Client: My target is a bacterial L-rhamnose mutarotase: MRRYAQVIQLRPEFKDEYIRYHEKVWPGVLATIEACNIRNYSIFLHGSLLVAYLEYHGEDFEADMRRMAADPETQRWWSIMDPMQEPVAEAPAGTRWLELPEVFHFDGAPIGSDS

My starting nanobody is: QLQLQESGPGLVKPSETLSLTCTVSGGSVSIGGYFWSWIRQPPGKGLEWIGHINGGGRADYNPSLKNRVTISVDTSKNQFSLKLSSVTAADTAVYYCARYIKFFNLMDSRGQGTLVTVSS

Predicted starting complex, target first:
Amino acid sequence: MRRYAQVIQLRPEFKDEYIRYHEKVWPGVLATIEACNIRNYSIFLHGSLLVAYLEYHGEDFEADMRRMAADPETQRWWSIMDPMQEPVAEAPAGTRWLELPEVFHFDGAPIGSDS
Amino acid sequence: QLQLQESGPGLVKPSETLSLTCTVSGGSVSIGGYFWSWIRQPPGKGLEWIGHINGGGRADYNPSLKNRVTISVDTSKNQFSLKLSSVTAADTAVYYCARYIKFFNLMDSRGQGTLVTVSS
Repeated sequence: MRRYAQVIQLRPEFKDEYIRYHEKVWPGVLATIEACNIRNYSIFLHGSLLVAYLEYHGEDFEADMRRMAADPETQRWWSIMDPMQEPVAEAPAGTRWLELPEVFHFDGAPIGSDS
Repeated sequence: QLQLQESGPGLVKPSETLSLTCTVSGGSVSIGGYFWSWIRQPPGKGLEWIGHINGGGRADYNPSLKNRVTISVDTSKNQFSLKLSSVTAADTAVYYCARYIKFFNLMDSRGQGTLVTVSS
């Protein structure tokens, strides 16, 4: 399992619309995320900064991302989301979502495990 | 199977325009969720992103090159193209066309590359 964290800016004029779309993400988009072995996917908002966190549980990340990108409903979803977003200022040219380095991780004991 | 093939002249004179075409097979340039990109690798250097275009014709360019670069898409031929004007020896590089998945900036396909030499 691998953890990913990413950031992008939300264009301010689309803030309410972006939040509304994510109150009820299309079922086909959610199904594709799940089929591509992504779990615990959250998007957080601070001001206009979007912070995504997700966990990947698959064996071939590139193959799963190709599967996700080939899904027609996901393609339509992304066509709606793209105009609402813009890269953060520090993102390399050609980058949309900036991937963040993980600087700390702690698994902890499983919840409900009893010794 | 998606395949990308670069074509164009391997030798370009200084001050002229470098022109390359990428022919796409096994997929369509008009499908959303992808960037159709040009990248290059000068001798002994790392990869440099030149720019990309979506199937609808919106292009974005590396700011260091944007005054000299044009990327276009021809959906009827399933191709996208690069023009780089006013070339100098510094533009000598292996040029690749590539497809990137937008969400993760993931290069999921790349051509074999074509060497373009800028020389008199």

Where does it sit?

Consultant: Numbering sequentially along each chain, the binder's CDR3 places I101, F103 and F104 against a largely hydrophobic patch including target Y41, L54, F61, M65 and W78. Target R66, D82 and the A93–W97 loop offer polar contacts. All structures and binding effects here are computed estimates, not measurements.

Client: Binder Y34 and F35, in CDR1, touch target A69 and R96. Is the Y34E/F35W variant a better binder?

Consultant: No, it is predicted to be far poorer. It has no reliable placement, so contacts cannot explain why.

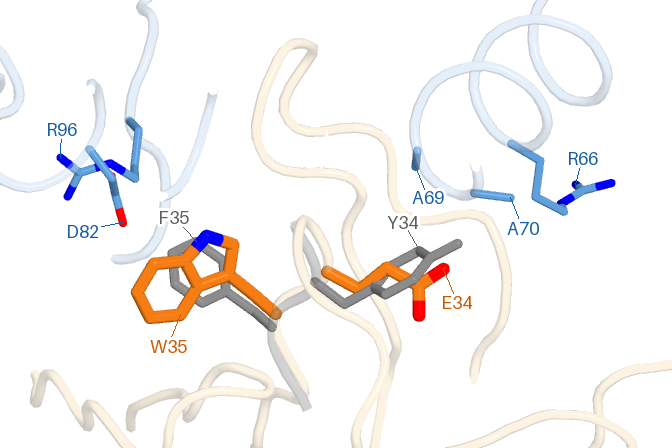
Y34E/F35W near target A69 and R96, with old side chains gray, new ones orange and target residues blue. These views use one predicted model apiece and draw its polar contacts as dashes; only those that persist from model to model count as bonds in the text.

Client: Is I101H/F103W/F104V/N105S likely to be harmful? The first three positions cover the hydrophobic patch, while N105 hydrogen-bonds to the target's R96 and W97 backbone.

Consultant: Yes, likely very harmful. No convincing pose emerges, perhaps because so much of CDR3 changes shape.

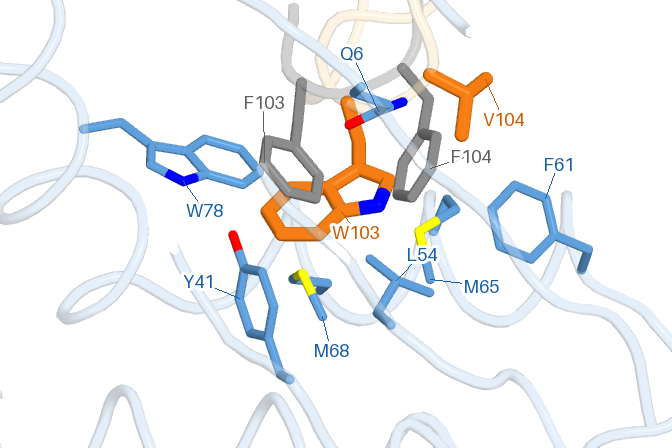
F103W/F104V near target Y41, L54, F61 and W78.

Client: Would I101V/F104S be a gain or a loss? Both original residues touch target M65 and its neighbors.

Consultant: A predicted loss. The pose is uncertain; smaller side chains may leave the patch underfilled.

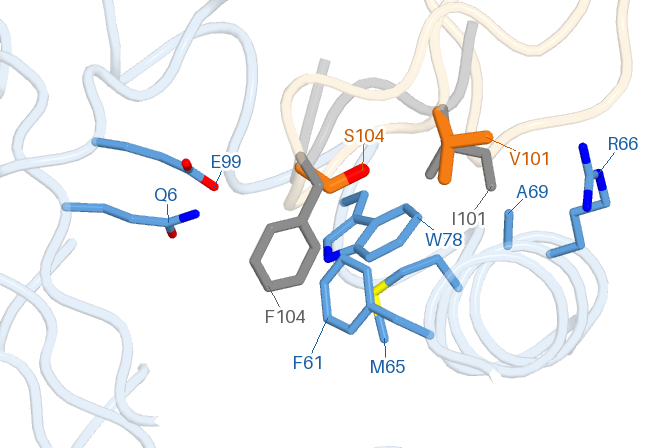
I101V/F104S near target F61, M65 and W78.

Client: Binder G32 grazes target A69 and Q75, and L106 rests on E62 and M65. Should G32A/L106Y keep, gain or lose binding?

Consultant: It is likely to lose heavily, with no dependable pose. Tyrosine may be too bulky there, but its effect isn't isolated.

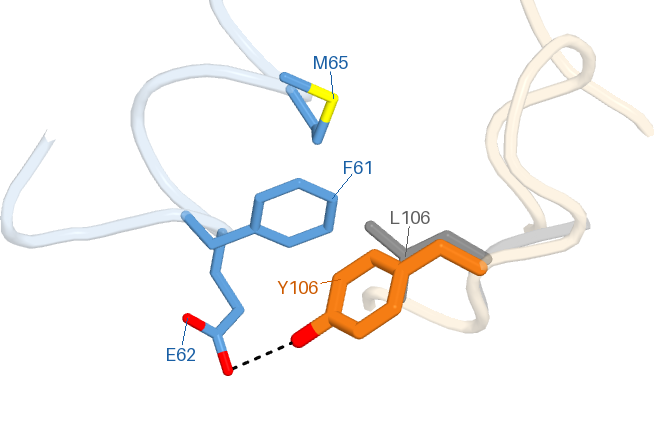
L106Y near target F61, E62 and M65.

Client: Binder K102 forms a salt bridge with target D82, and N105 holds the target loop's backbone. Is K102I/N105D better?

Consultant: Yes, predicted binding is far better, making this the best design so far. I102 lies against target W78 and D82, while D105 keeps the backbone bonds. Isoleucine may suit the tryptophan's surroundings better than lysine, and aspartate may complement nearby R96.

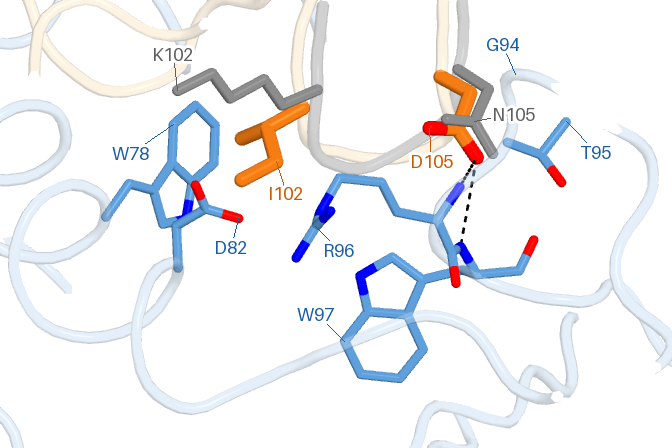
K102I/N105D near target W78, D82 and R96.

Client: Building on that, is H52D/R58T in CDR2 harmful? H52 grazes target G94; R58 bonds to the D82 and Q85 backbone and pairs with E86.

Consultant: Yes, likely very harmful. D52 gains a salt bridge to target R96, but T58 has no stable contact. The lost arginine interactions may outweigh the new pairing.

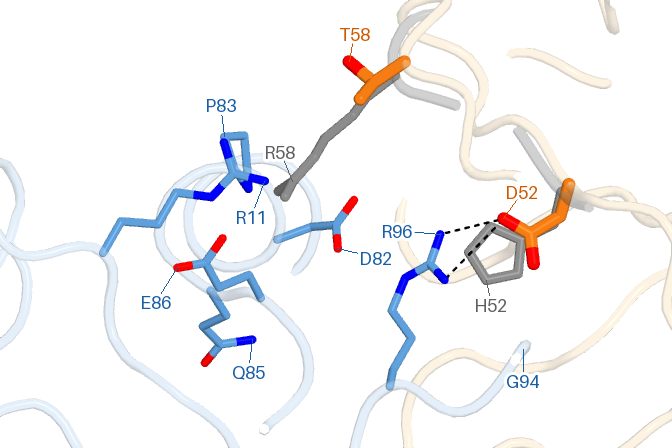
H52D/R58T near target D82, E86 and R96.

Client: Is I31T/Y100I/I102S/D105N a gain or a loss? Binder I31 touches target Q75, Y100 has no steady partner, I102 meets W78, and D105 holds the loop.

Consultant: Neither, as predicted, so it isn't adopted. T31 and N105 preserve their contacts, while S102 only brushes the loop. Apparently neither I102 nor D105 is indispensable; the earlier gain may partly reflect removing lysine.

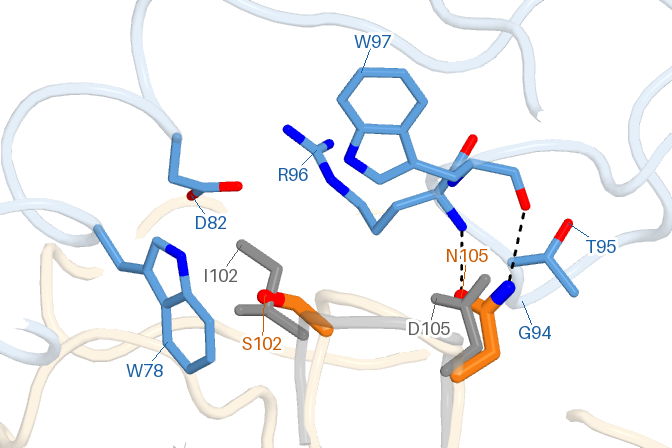
I102S/D105N near target W78, R96 and W97.

Client: Binder G32 skims target Q75 and S79, while F104 nestles against Y4, Q6, L54 and F61. Should G32S/F104L keep, gain or lose binding?

Consultant: Expect a large loss, with no trustworthy pose. Leucine may be unable to replace the ring's broad surface.

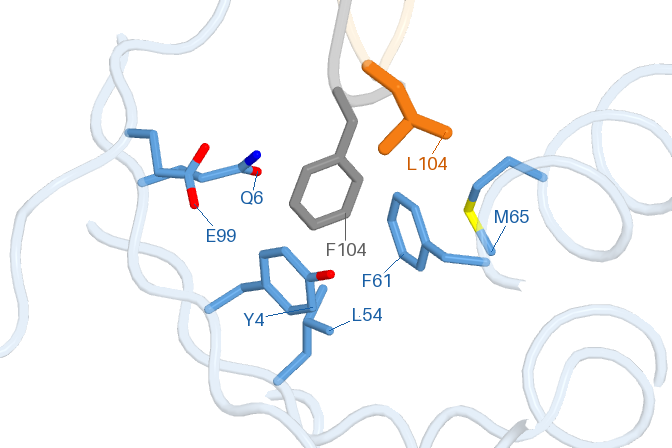
F104L near target Y4, Q6, L54 and F61.

Client: Is I31G/F35Y/I102K/D105N better? These positions currently touch target Q75, R96, W78 and T95, respectively.

Consultant: No, it is predicted to be poorer. Y35 and K102 both engage target D82, but G31 scarcely reaches Q75 and N105 loses its backbone bonds. Asparagine makes those bonds in other variants, so context probably matters.

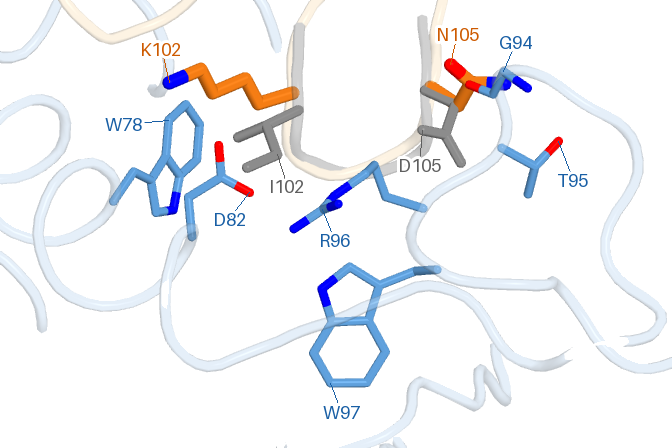
I102K/D105N near target D82, T95 and R96.

Client: Is H52I/I102K harmful? Binder H52 brushes target G94, and I102 contacts W78 and D82.

Consultant: Yes, likely very harmful. I52 finds no steady partner, although K102 restores the D82 salt bridge. That bridge may not repay the cost of stripping water from lysine, though losing histidine could also matter.

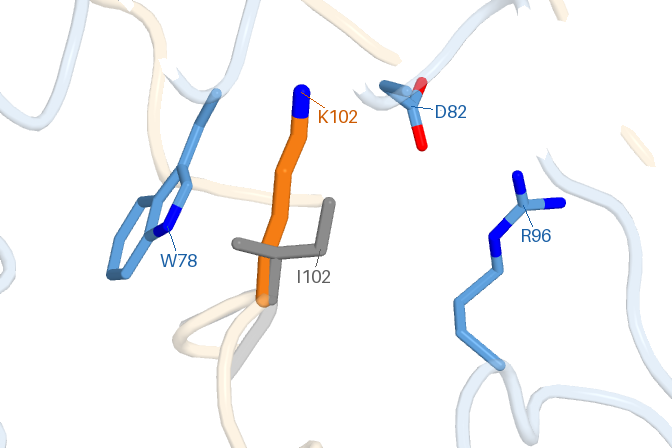
I102K near target W78, D82 and R96.

Client: Binder F35 leans on target R96, and D60 forms a salt bridge with it. Would F35A/D60Y be a gain or a loss?

Consultant: Neither is predicted, so the best design so far stands. A35 loses contact, but Y60 touches target P87 and hydrogen-bonds to R96, possibly compensating.

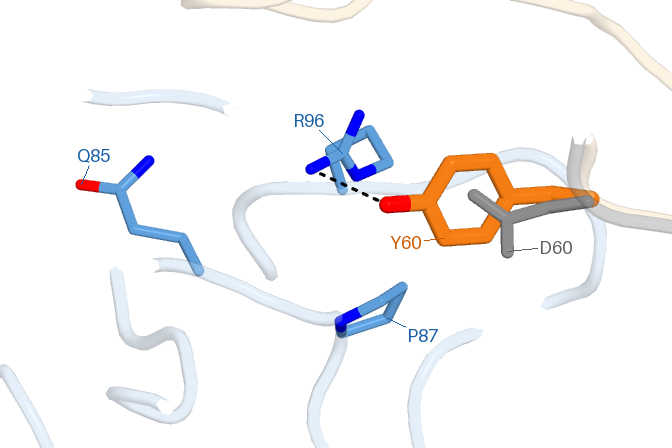
D60Y near target Q85, P87 and R96.

Client: What is expected of I31M/G33E/R58N/D105K? Binder I31 and G33 lie by target Q75, R58 pairs with E86, and D105 holds the loop.

Consultant: It is likely to lose much of its binding. No clear pose emerges; repulsion between K105 and target R96 is one possible contributor.

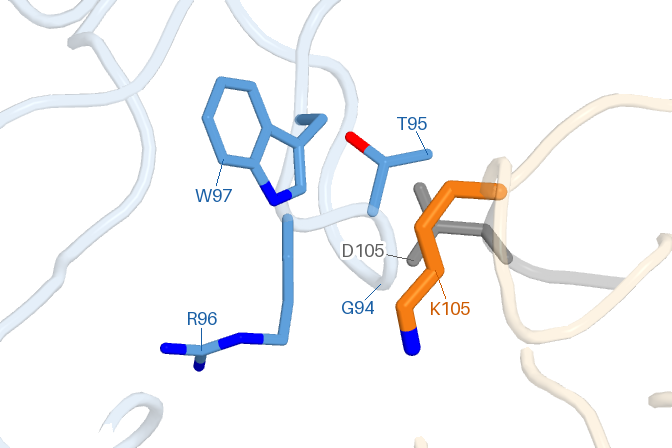
D105K near target T95, R96 and W97.

Client: Is Y34R/F103W/L106H/D108S better? Binder Y34 contacts target A69, F103 the hydrophobic patch, L106 M65, and D108 pairs with R66.

Consultant: No, it is predicted to be far poorer, without a reliable pose. Crowding the patch and removing a salt bridge could both hurt.

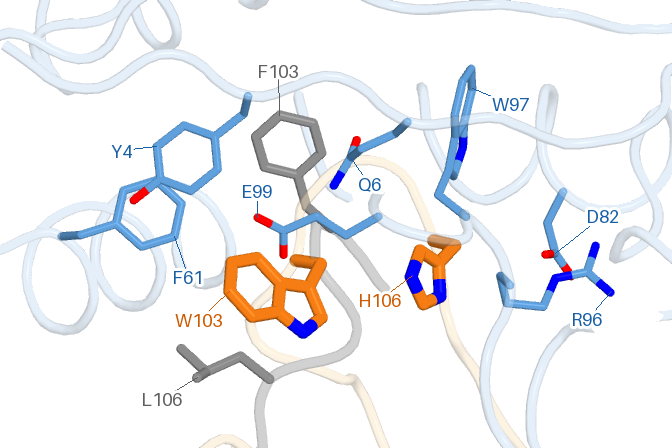
F103W/L106H with target F61, D82 and W97.

Client: Is G32L/F35Y/N54F/F103Q harmful? Binder G32 grazes target Q75, F35 touches R96, N54 hydrogen-bonds to D82, and F103 fills the patch.

Consultant: No, likely beneficial, and it becomes the best design so far. L32 covers target Q75, R76 and S79, Y35 bonds to G94's backbone, and F54 rests on D82. Q103 hydrogen-bonds to Y41 while touching W78 and W97. The patch seems to accept a polar group given a partner, though no single change can claim the gain.

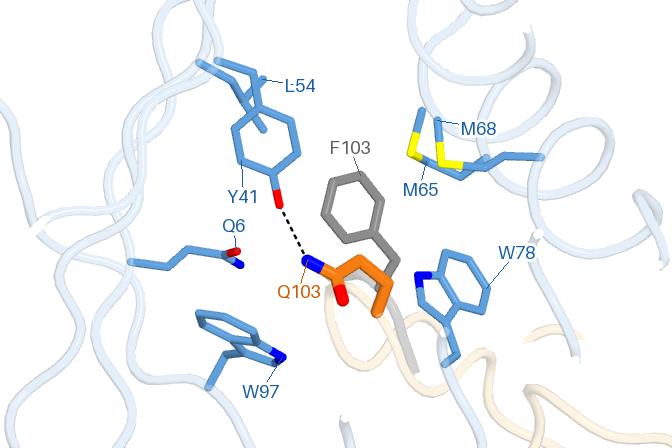
F103Q near target Y41, W78 and W97.

Client: From there, is Q103F/D105W a gain or a loss? Binder Q103 bonds to target Y41, and D105 to the R96 and W97 backbone.

Consultant: A predicted loss. F103 returns to the patch and W105 bonds to target G94's backbone, but the previous hydrogen bonds vanish. The added bulk apparently doesn't replace them.

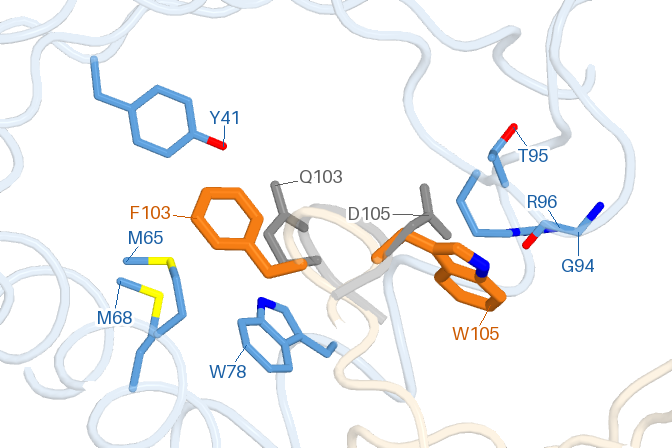
Q103F/D105W near target Y41, G94 and R96.

Client: Binder I31 touches target Q75, and G33 skims Q75 and W78. Should I31Q/G33E keep, gain or lose binding?

Consultant: It is likely to lose heavily, with no settled pose. Both variants containing G33E fare badly, hinting at limited room, but both also change I31.

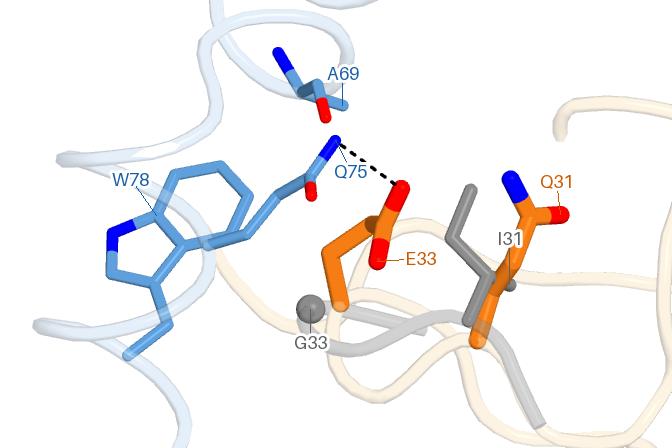
I31Q/G33E near target A69, Q75 and W78.

Client: Binder Y34 rests on target A69, and Y35 bonds to G94. Is Y34Q/Y35S better?

Consultant: No, predicted binding is far poorer. Q34 bonds to A69's backbone, but S35 loses contact and D105 loses its bond to R96. The rings may help position neighboring loops.

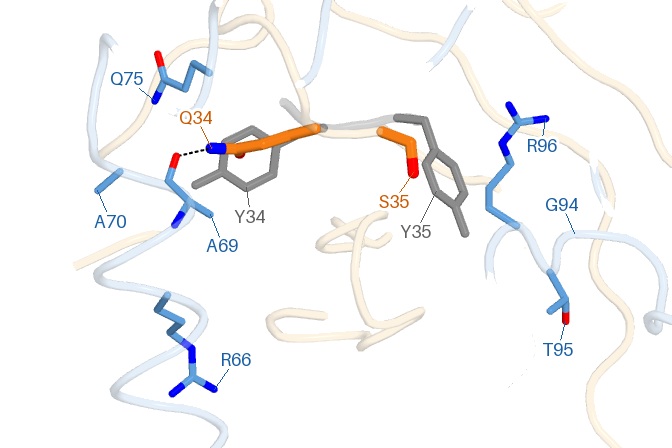
Y34Q/Y35S near target A69, G94 and R96.

Client: Is Y35H/M107E harmful? Binder Y35 has that G94 bond, while M107 scarcely reaches target R66.

Consultant: Yes, likely harmful. H35 has no steady contact, perhaps being too short, and E107 forms no salt bridge with R66.

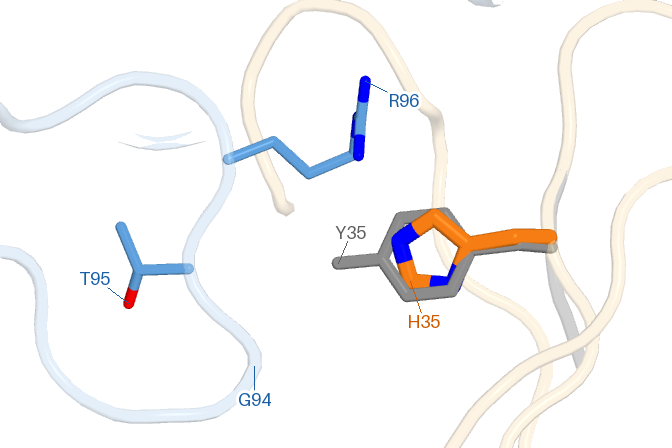
Y35H near target G94, T95 and R96.

Client: Should Y34L/F54V/R58Y/D60G keep, gain or lose binding? Binder Y34 touches target A69, F54 and R58 engage D82, and D60 brushes R96.

Consultant: Expect a large loss. L34 shifts to target W78 and Y58 meets P83, while V54 and G60 lack stable contacts. A looser hold around D82 may contribute.

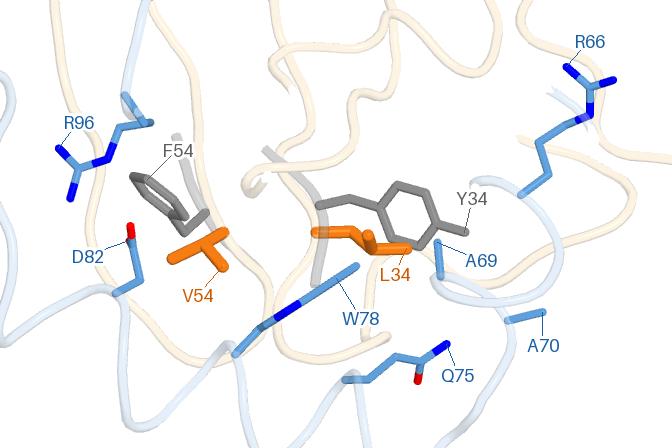
Y34L/F54V near target A69, W78 and D82.

Client: Which design comes out best overall?

Consultant: The one carrying G32L/F35Y/N54F/K102I/F103Q/N105D, predicted to bind far better than the start, with a confidently modelled interface: QLQLQESGPGLVKPSETLSLTCTVSGGSVSILGYYWSWIRQPPGKGLEWIGHIFGGGRADYNPSLKNRVTISVDTSKNQFSLKLSSVTAADTAVYYCARYIIQFDLMDSRGQGTLVTVSS

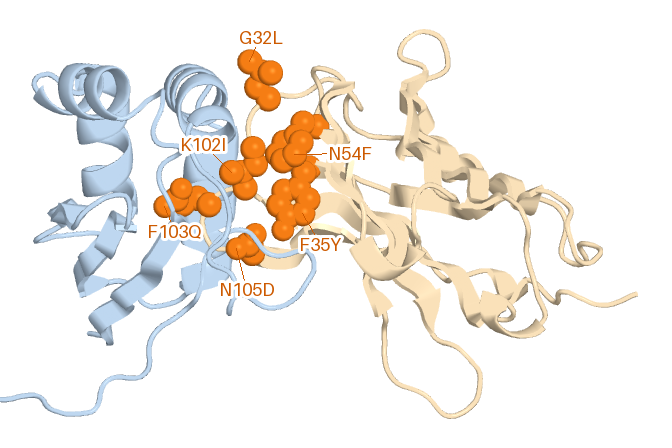
The final complex, with target pale blue, binder pale orange and side chains differing from the start as orange spheres.

Client: What does this target want from a binder?

Consultant: The predictions favor a hydrophobic CDR3 core, with I101, aromatic F104 and L106 around target M65. Polar binder residues need partners: Q103 with target Y41, D105 with the R96 and W97 backbone, and D108 with R66. Around that core, they favor L32 against the Q75 helix, Y34 on A69, Y35 reaching G94, and F54, R58 and an uncharged residue 102 beside D82.

They discourage shrinking F104, tryptophan at 103, lysine at 102, lysine or tryptophan at 105, glutamate at 33, and replacing Y34, H52 or R58. Since the changes come in groups, each of these preferences remains an inference.